Researcher: What makes this site hard? The target is the YhcG N-terminal domain-containing protein from Bacteroidota, and the binder is a 63-residue minibinder.
Target sequence: MNQIIIHQQFIQDIKTIVNSARGNAYRAINTTMVAAYWHIGQRIVEEEQNGQHRAEYGKYILKELSNALNNEFGKGFDERELSRMRQFYLTFPIRDSLRPELTWTHYRTLIRVENEQAYFYC
Starting binder: SEEEKDEEVKRSFMEFLLRYIRIKDELLSDPNFDEEEYENFKKESDKEFDYYMEKFEEIAKRR

Structure prediction before any mutation:
């Protein structure tokens, strides 16, 4: 009876290691894109400020940027998407603590410790 | 505490963003791209974006 229980935990521990490694590889690609969203949002806000905060200029730049990005990179950069990137930056504007390397490391840490995450991250 | 709740909202939003970007890329990269599926995905995602924006506005109103 007890030997079956011991072998089950050993096998589960190995399965957890394998699944975590697969999850980390998959998330590494996507966390780079999250950082890109933030930086795109930052640059949009900077451009709006250079346009002297005119509301019509803000709408115009999102439309022109959407056309240019979709032409070069394909679908996925409509005006609503760009507005979300802008809002993402406005929500998390702490510049020095949001460098791409730090942000990527933060997401990697969260992914790696998902099973017992609160204890490791604290 | 209120700070712990706010950090959980931020963490949850980051997890949502990660999922959103992953699924968007999978849909757009699919050789059998389905425009209706992509539009439905965006509509459902808008609800979740709106939820988080409201939460962040609530956080911003607290000092």
């Amino acid at each position: 009876m007890n030997q079956i229980i011991i072998h089950q935990q050993f096998i589960q521990d190995i399965k957890t290691i394998v699944n975590s490694a697969r999850g980390n590889a998959y998330r590494a690609i996507n966390t780079t894109m999250v950082a890109a969203y933030w930086h795109i949002g930052q640059r949009i806000v900077e451009e709006e400020q250079n346009g002297q905060h005119r509301a019509e200029y803000g709408k115009y730049i999102l439309k022109e940027l959407s056309n240019a990005l979709n032409n070069e990179f394909g679908k996925g950069f409509d005006e609503r998407e760009l507005s979300r990137m802008r809002q993402f930056y406005l929500t998390f504007p702490i510049r020095d603590s949001l460098r791409p390397e730090l942000t990527w490391t933060h997401y990697r840490t969260l992914i790696r410790v998902e099973n017992e995450q609160a204890y490791f991250y604290c | 505490s209120e700070e712990e709740k706010d950090e959980e909202v931020k963490r949850s939003f980051m997890e949502f963003l990660l999922r959103y970007i992953r699924i968007k890329d999978e849909l757009l990269s699919d050789p059998n791209f389905d425009e209706e599926e992509y539009e439905n995905f965006k509509k459902e995602s808008d609800k979740e974006f709106d939820y988080y924006m409201e939460k962040f506005e609530e956080i911003a109103k607290r000092r």

Modeller: The site mixes opposites. Target Val34, Phe88 and Phe92 want greasy partners, yet Lys75, Arg80, Glu81 and Arg84 carry charges that need answering. A binder has to bury the first group without stranding the second. Everything here, structures and outcomes alike, is computed; no effect has been checked at the bench. The starting design is the first baseline, and the model gives it no trustworthy pose.

Researcher: The first candidate pairs p.Met14Leu on helix 1 with p.Met53Glu on helix 2. The old contacts can't be read without a reliable pose. Is this variant predicted to bind the target more strongly?

Modeller: Yes, it appears to bind more strongly, and it becomes the baseline. Leu14 now packs against target Phe88, Phe92, Leu98 and Tyr107, while Glu53 has no lasting contact. Leucine plausibly suits that greasy pocket, but the two changes arrive together, so neither earns the credit alone.

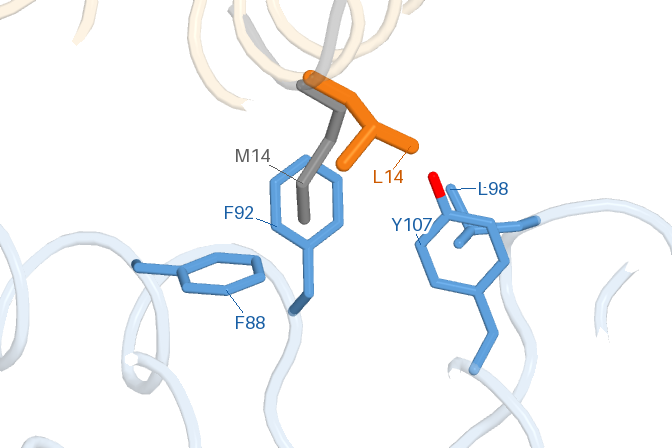
Close-up of p.Met14Leu near target Phe88, Phe92, Leu98 and Tyr107, with the old side chain gray, the new one orange and the target's residues blue. Only one of the repeated predictions is pictured each time, with dashes for its possible hydrogen bonds; the discussion ignores those that don't recur across predictions.

Researcher: Next, p.Asp46Trp and p.Phe56His, both on helix 2. Asp46 forms salt bridges with target Arg80 and Arg84, and Phe56 packs on Thr91. How does the double variant stack up against the baseline on binding?

Modeller: Far behind it, by prediction, so the baseline stays. The model finds no dependable pose, which leaves no new contacts to describe. One likely factor is that tryptophan cannot supply the negative charge that faces two arginines. The histidine's share is unknown.

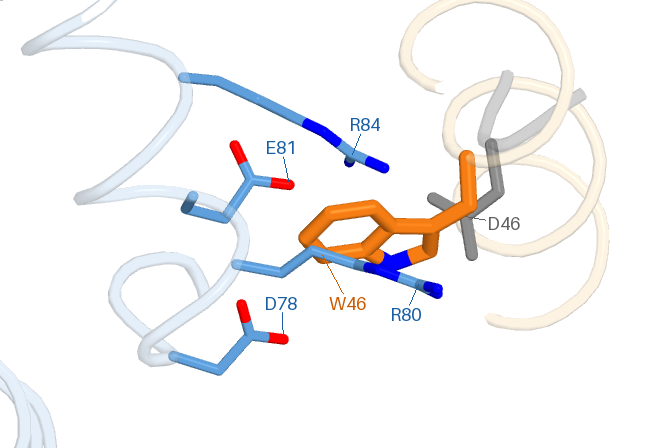
Close-up of p.Asp46Trp laid onto the earlier design's pose, with target Asp78, Arg80, Glu81 and Arg84.

Researcher: On helix 1, take p.Leu18Glu with p.Tyr20Trp. Leu18 packs on target Val34 and Tyr107; Tyr20 hydrogen-bonds to Glu81 and packs against it. Is this variant going to bind the target worse?

Modeller: Yes, worse, according to the model, and it is not carried forward. Its pose is too uncertain to show replacement contacts. A charged glutamate is probably a poor match for Val34, though the pair doesn't show how much each change matters.

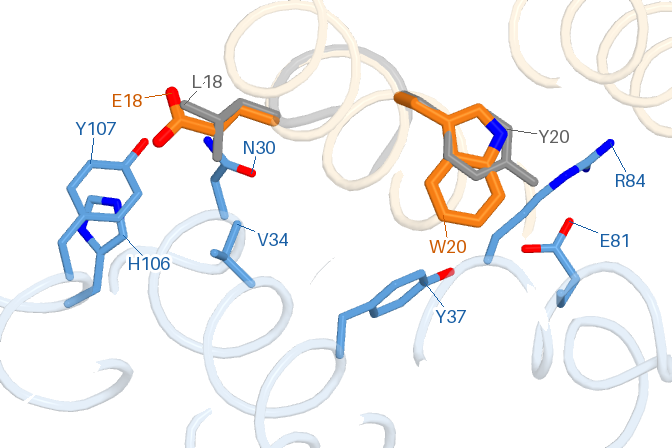
Close-up of p.Leu18Glu and p.Tyr20Trp laid onto the earlier design's pose, with target Asn30, Val34, Tyr37, Glu81, Arg84, His106 and Tyr107.

Researcher: Then p.Tyr20Lys alone, replacing the tyrosine that bonds to and packs on Glu81. A lysine could in principle pair with that acid. Which direction does predicted binding take?

Modeller: Steeply downward: binding is expected to deteriorate, and the baseline holds. No reliable pose emerges. Opposite charge evidently isn't enough here; the loss of the aromatic ring may be what hurts.

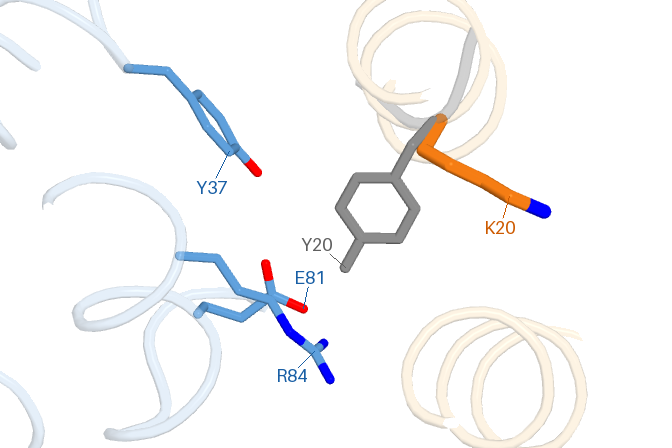
Close-up of p.Tyr20Lys laid onto the earlier design's pose, with target Tyr37, Glu81 and Arg84.

Researcher: Now p.Leu14Met with p.Leu18Lys. Leu14 sits against Phe88, Phe92, Leu98 and Tyr107, and Leu18 against Val34 and Tyr107. How does the pair look for binding?

Modeller: Poor; predicted binding deteriorates, and both leucines remain in the baseline. The new contacts can't be resolved. Lysine's charge probably sits badly beside Val34, but the methionine may contribute too.

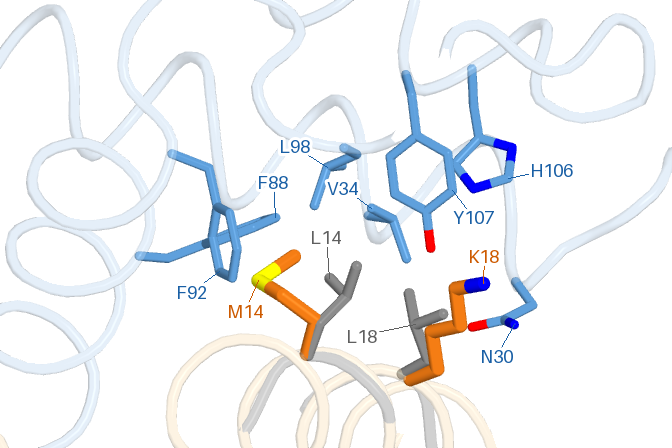
Close-up of p.Leu14Met and p.Leu18Lys laid onto the earlier design's pose, with target Asn30, Val34, Phe88, Phe92, Leu98, His106 and Tyr107.

Researcher: The following candidate joins p.Phe13Asn to p.Tyr20Lys. Phe13 packs on target Thr91 and Phe92; Tyr20 has its bond and packing at Glu81. Is it predicted to bind more strongly?

Modeller: No, it appears to bind far more weakly, and it is dropped. There is no dependable pose to inspect. The lysine is already predicted to be damaging by itself, so any added cost from the small, polar asparagine can't be measured here.

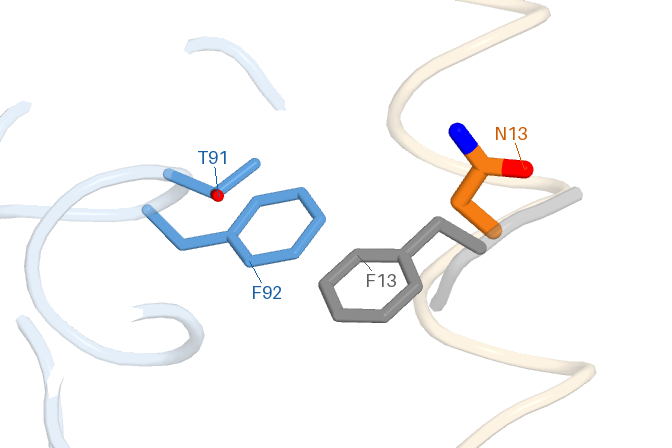
Close-up of p.Phe13Asn laid onto the earlier design's pose, with target Thr91 and Phe92.

Researcher: Consider p.Leu28Lys, near the end of helix 1, where Leu28 packs on target Lys75. How does it compare with the baseline on binding?

Modeller: Well behind it in the predictions, so Leu28 stays. The model offers no confident placement for the new side chain. The simplest reading is repulsion, since the change sets one positive charge near another.

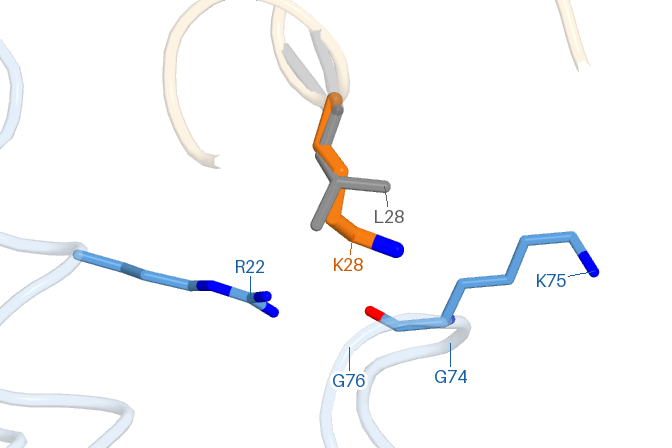
Close-up of p.Leu28Lys laid onto the earlier design's pose, with target Arg22, Gly74, Lys75 and Gly76.

Researcher: A milder change is p.Leu17Met, in the middle of helix 1. Leu17 packs on target Phe88. Is this variant going to bind worse?

Modeller: No, better, by prediction, and Met17 enters the baseline. It still packs on Phe88, so the contact list doesn't explain the gain. Methionine's longer, more flexible chain may simply fit that ring better.

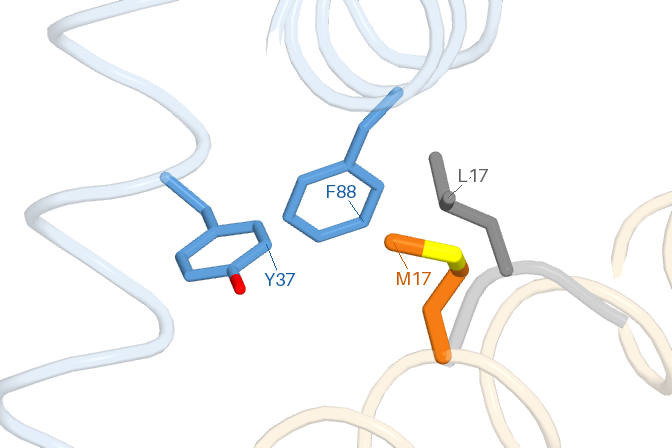
Close-up of p.Leu17Met beside target Tyr37 and Phe88.

Researcher: What about p.Asp25Gln? On helix 1, Asp25 only grazes target Ile29 and Met33. Which way does binding move?

Modeller: No directional change is predicted, so the baseline keeps Asp25. Gln25 does pack on Met33. Perhaps that contact is too peripheral to matter much.

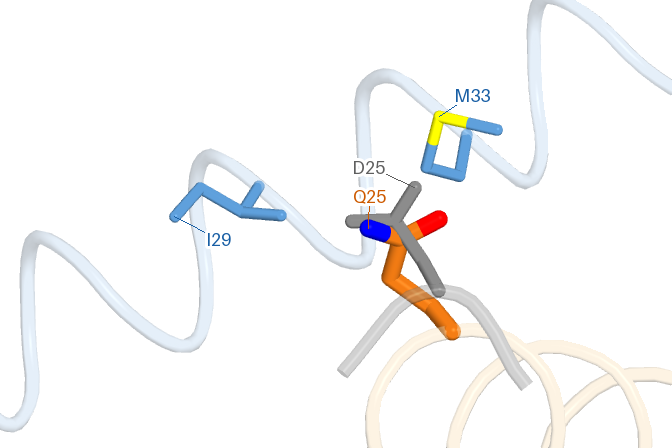
Close-up of p.Asp25Gln beside target Ile29 and Met33.

Researcher: Turning to the other side of Lys75, the candidate has p.Phe33Gln in the loop and p.Glu35Trp at the start of helix 2. Phe33 packs on Lys75, and Glu35 forms a salt bridge with it. How does that look for binding?

Modeller: Very poor; binding is expected to fall sharply, and neither change is kept. The pose is unreliable. Losing the acid that pairs with Lys75 is a likely contributor, but the effects of the two changes can't be separated.

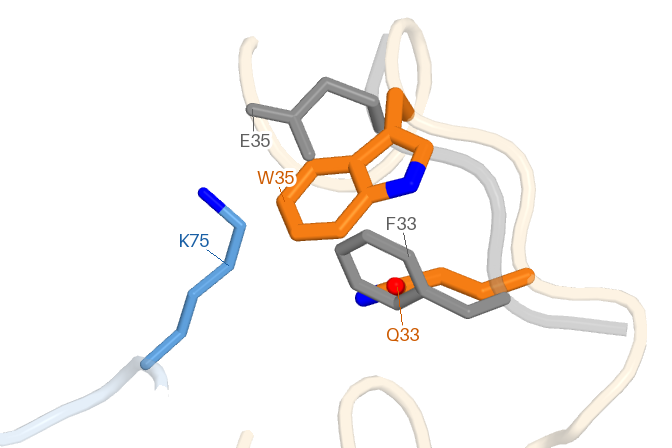
Close-up of p.Phe33Gln and p.Glu35Trp laid onto the earlier design's pose, with target Lys75.

Researcher: Back on helix 1, p.Lys10Met comes with p.Phe13Leu. Both old residues pack on target Thr91 and Phe92. Is this variant predicted to bind more strongly?

Modeller: No, it appears much weaker, and the baseline is unchanged. No trustworthy contacts can be read for Met10 or Leu13. Leucine lacks phenylalanine's flat ring, which may matter beside Phe92, yet this pair alone can't place the blame.

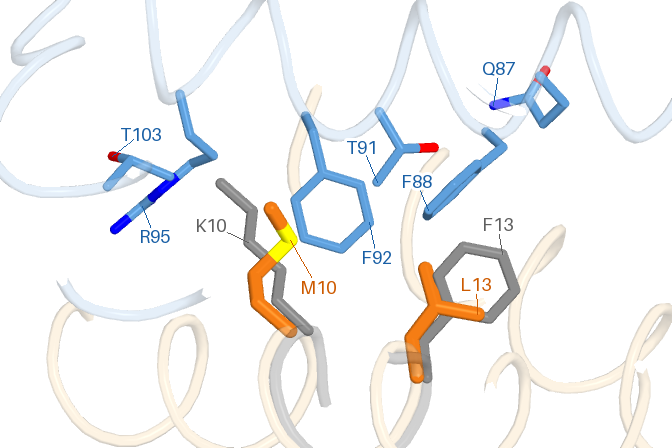
Close-up of p.Lys10Met and p.Phe13Leu, with target Gln87, Phe88, Thr91, Phe92, Arg95 and Thr103.

Researcher: Then p.Ile21Val, a trim of one carbon on helix 1. Ile21 packs on target Met33, Val34 and Tyr37. Where does it stand against the baseline?

Modeller: Behind it, the model predicts, so Ile21 remains. Val21 touches the same three residues, so the contacts themselves don't account for the loss. The smaller side chain may fill the space less completely.

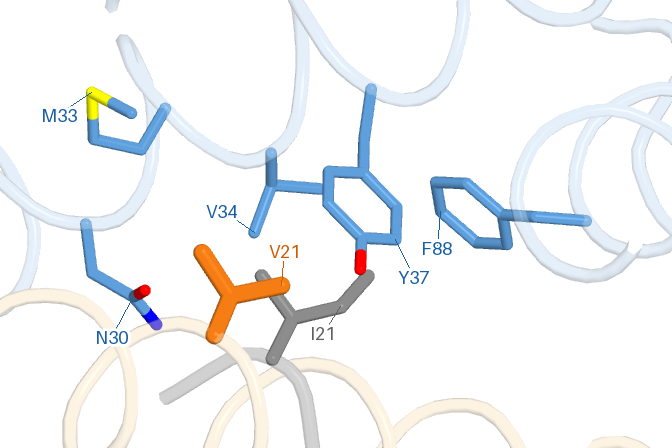
Close-up of p.Ile21Val, with target Asn30, Met33, Val34, Tyr37 and Phe88.

Researcher: Now p.Leu18Ala with p.Tyr38Phe. Leu18 packs on target Val34, while Tyr38, on helix 2, is only marginally near Gly76. Is binding going to be worse?

Modeller: Yes, much worse, by prediction, and the candidate is set aside. The model can't place it reliably. Alanine is probably too small to cover Val34, though the change at Tyr38 isn't ruled out as a cause.

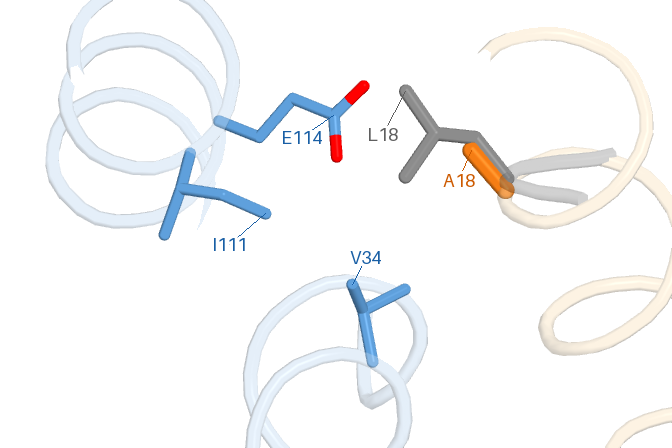
Close-up of p.Leu18Ala laid onto the earlier design's pose, with target Val34, Ile111 and Glu114.

Researcher: Position 20 returns with p.Tyr20His. The tyrosine still bonds to and packs on Glu81. What direction does this change give?

Modeller: Strongly upward: binding is predicted to improve by a wide margin, and His20 joins the baseline. It hydrogen-bonds to and packs on both Glu81 and Arg84. Phe16 and Met17 also gain packing on Arg84, and Asp46 on Arg80, while the binder's Arg22 loses Asn30. A compact ring with polar nitrogens seems to suit this charged pair.

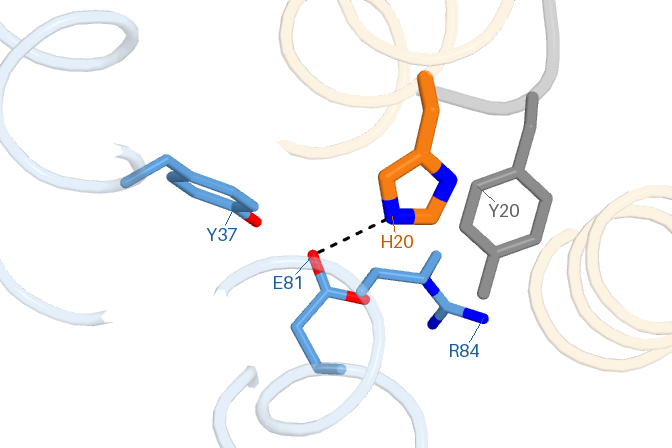
Close-up of p.Tyr20His beside target Tyr37, Glu81 and Arg84.

Researcher: Next come two histidines, p.Leu28His and p.Lys42His. Leu28 packs on target Lys75, and Lys42, on helix 2, forms a salt bridge with Asp78. How does this candidate look for binding?

Modeller: Very poor; predicted binding drops a long way, and both old residues stay. No dependable pose is available. Histidine is a less certain positive partner for Asp78 than lysine, but the change at 28 could matter equally.

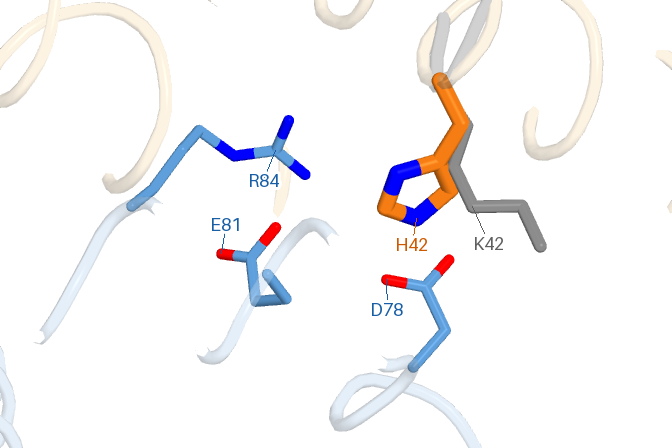
Close-up of p.Lys42His laid onto the earlier design's pose, with target Asp78, Glu81 and Arg84.

Researcher: In the present baseline, Glu53 forms a salt bridge with target Arg80. Does p.Glu53Asp, which keeps the charge, bind more strongly in the predictions?

Modeller: No, it appears to bind more weakly, so Glu53 stays. Asp53 makes no lasting target contact, and Phe16's packing and His20's hydrogen bond at Arg84 disappear too. Aspartate's shorter side chain probably falls short of Arg80.

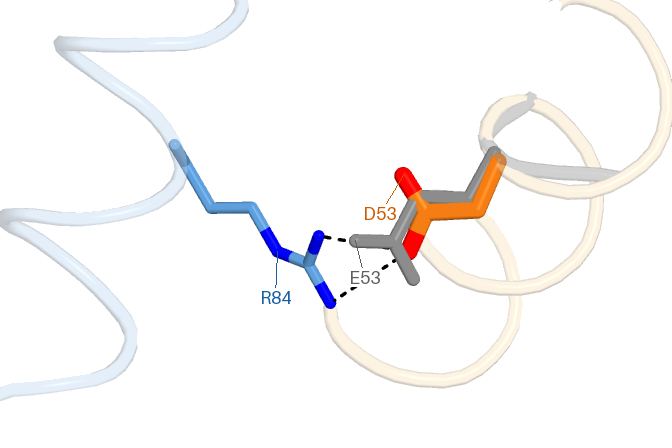
Close-up of p.Glu53Asp, with the old binder laid onto the new pose and target Arg84 drawn.

Researcher: Here is p.Phe13Leu without a partner. Phe13 now packs on target Gln87, Phe88, Thr91 and Phe92. How does it rank against the baseline?

Modeller: Far behind it, by prediction, and Phe13 is retained. Leu13 just reaches Thr91; Lys10 also loses Phe92, and Phe49 loses Arg80. This isolates the cost of the change: leucine probably can't replace the broad aromatic surface.

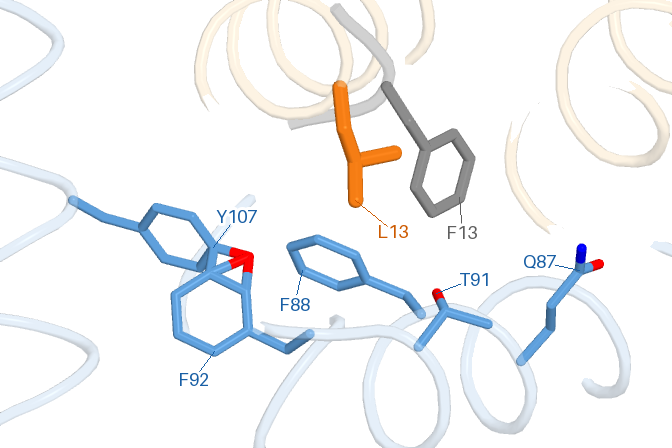
Close-up of p.Phe13Leu, with target Gln87, Phe88, Thr91, Phe92 and Tyr107.

Researcher: And p.Phe56Leu, late on helix 2, where the phenylalanine packs on target Gln87 and Thr91? Is that going to bind worse?

Modeller: No, about equally well, the model suggests, so the baseline keeps Phe56. Leu56 holds Gln87 but gives up Thr91. Greasy bulk may be enough at this position, with or without a ring.

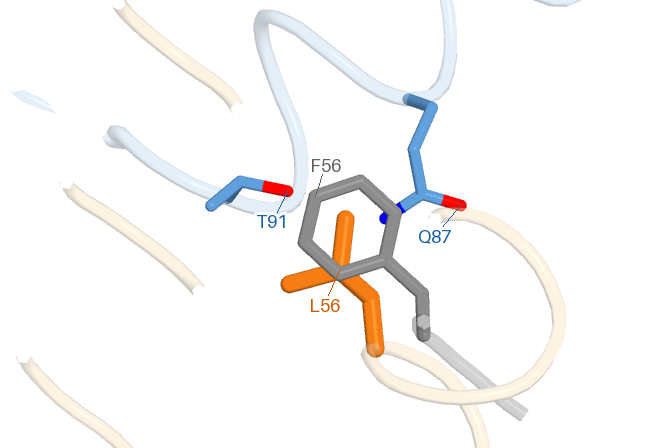
Close-up of p.Phe56Leu beside target Gln87 and Thr91.

Researcher: Another pair on helix 1: p.Phe16Tyr and p.Leu28Phe. Phe16 packs on target Arg84, and Leu28 on Lys75. Which way is binding expected to go?

Modeller: Upward: predicted binding improves, and both changes are carried forward. Tyr16 hydrogen-bonds to Arg84, and Phe28 packs on Lys75 and Gly76. In exchange, His20 loses its hydrogen bond to Arg84 and Phe33 its packing on Lys75. Tyrosine's hydroxyl offers polarity that phenylalanine lacks, but the gain belongs to the pair.

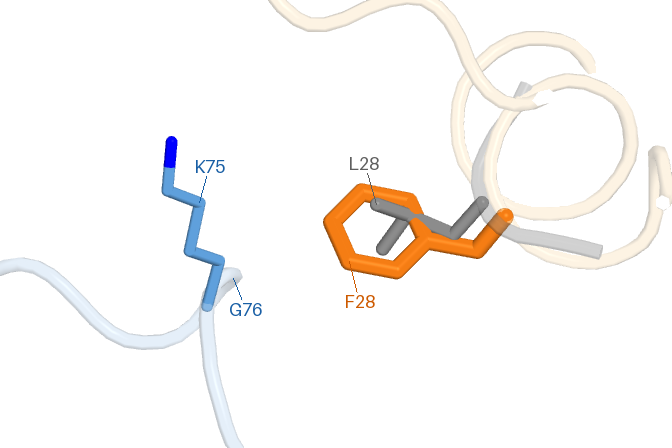
Close-up of p.Leu28Phe, with the old binder laid onto the new pose and target Lys75 and Gly76 drawn.

Researcher: Which design stands as the best overall?

Modeller: That last candidate, with Leu14, Tyr16, Met17, His20, Phe28 and Glu53 in place. It is predicted to bind far better than the starting design, and its modelled interface is confident.
Final binder: SEEEKDEEVKRSFLEYMLRHIRIKDELFSDPNFDEEEYENFKKESDKEFDYYEEKFEEIAKRR

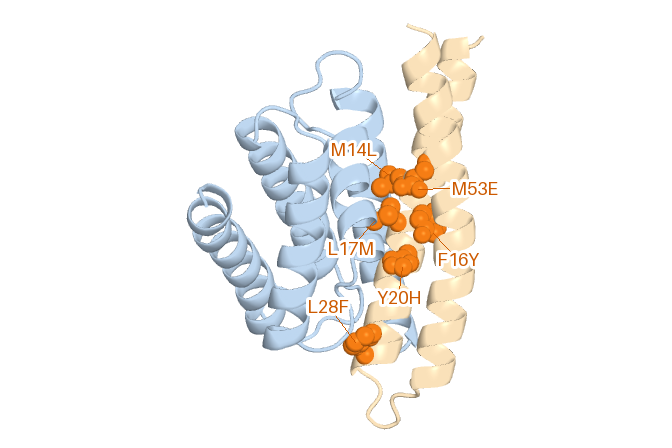
The whole final complex, target pale blue and binder pale orange, with the side chains that differ from the start as orange spheres.

Researcher: So what does this target want from a binder?

Modeller: The predictions favor a greasy stripe along helix 1. Phe13 covers Phe88 and Phe92, and leucine alone is a poor substitute. Ile21 beats valine against Met33, Val34 and Tyr37, and Met17 beats leucine near Phe88. Leu14 and Leu18 look valuable too, although every test of them includes a second change.

Around the stripe, charges need matching. Position 20 favors histidine beside Glu81 and Arg84, over tyrosine or lysine. Glu53 reaches Arg80 where aspartate doesn't. Asp46 with Arg80 and Arg84, Glu35 with Lys75, and Lys42 with Asp78 look worth keeping, though their replacements come only in pairs. Lys24, which forms a salt bridge with Glu81, and Asp50, which forms one with Arg80, are untested.

Near Lys75, avoid lysine at position 28; phenylalanine looks good there, but only alongside Tyr16. Positions 25 and 56 seem more forgiving, since glutamine and leucine, respectively, leave predicted binding level.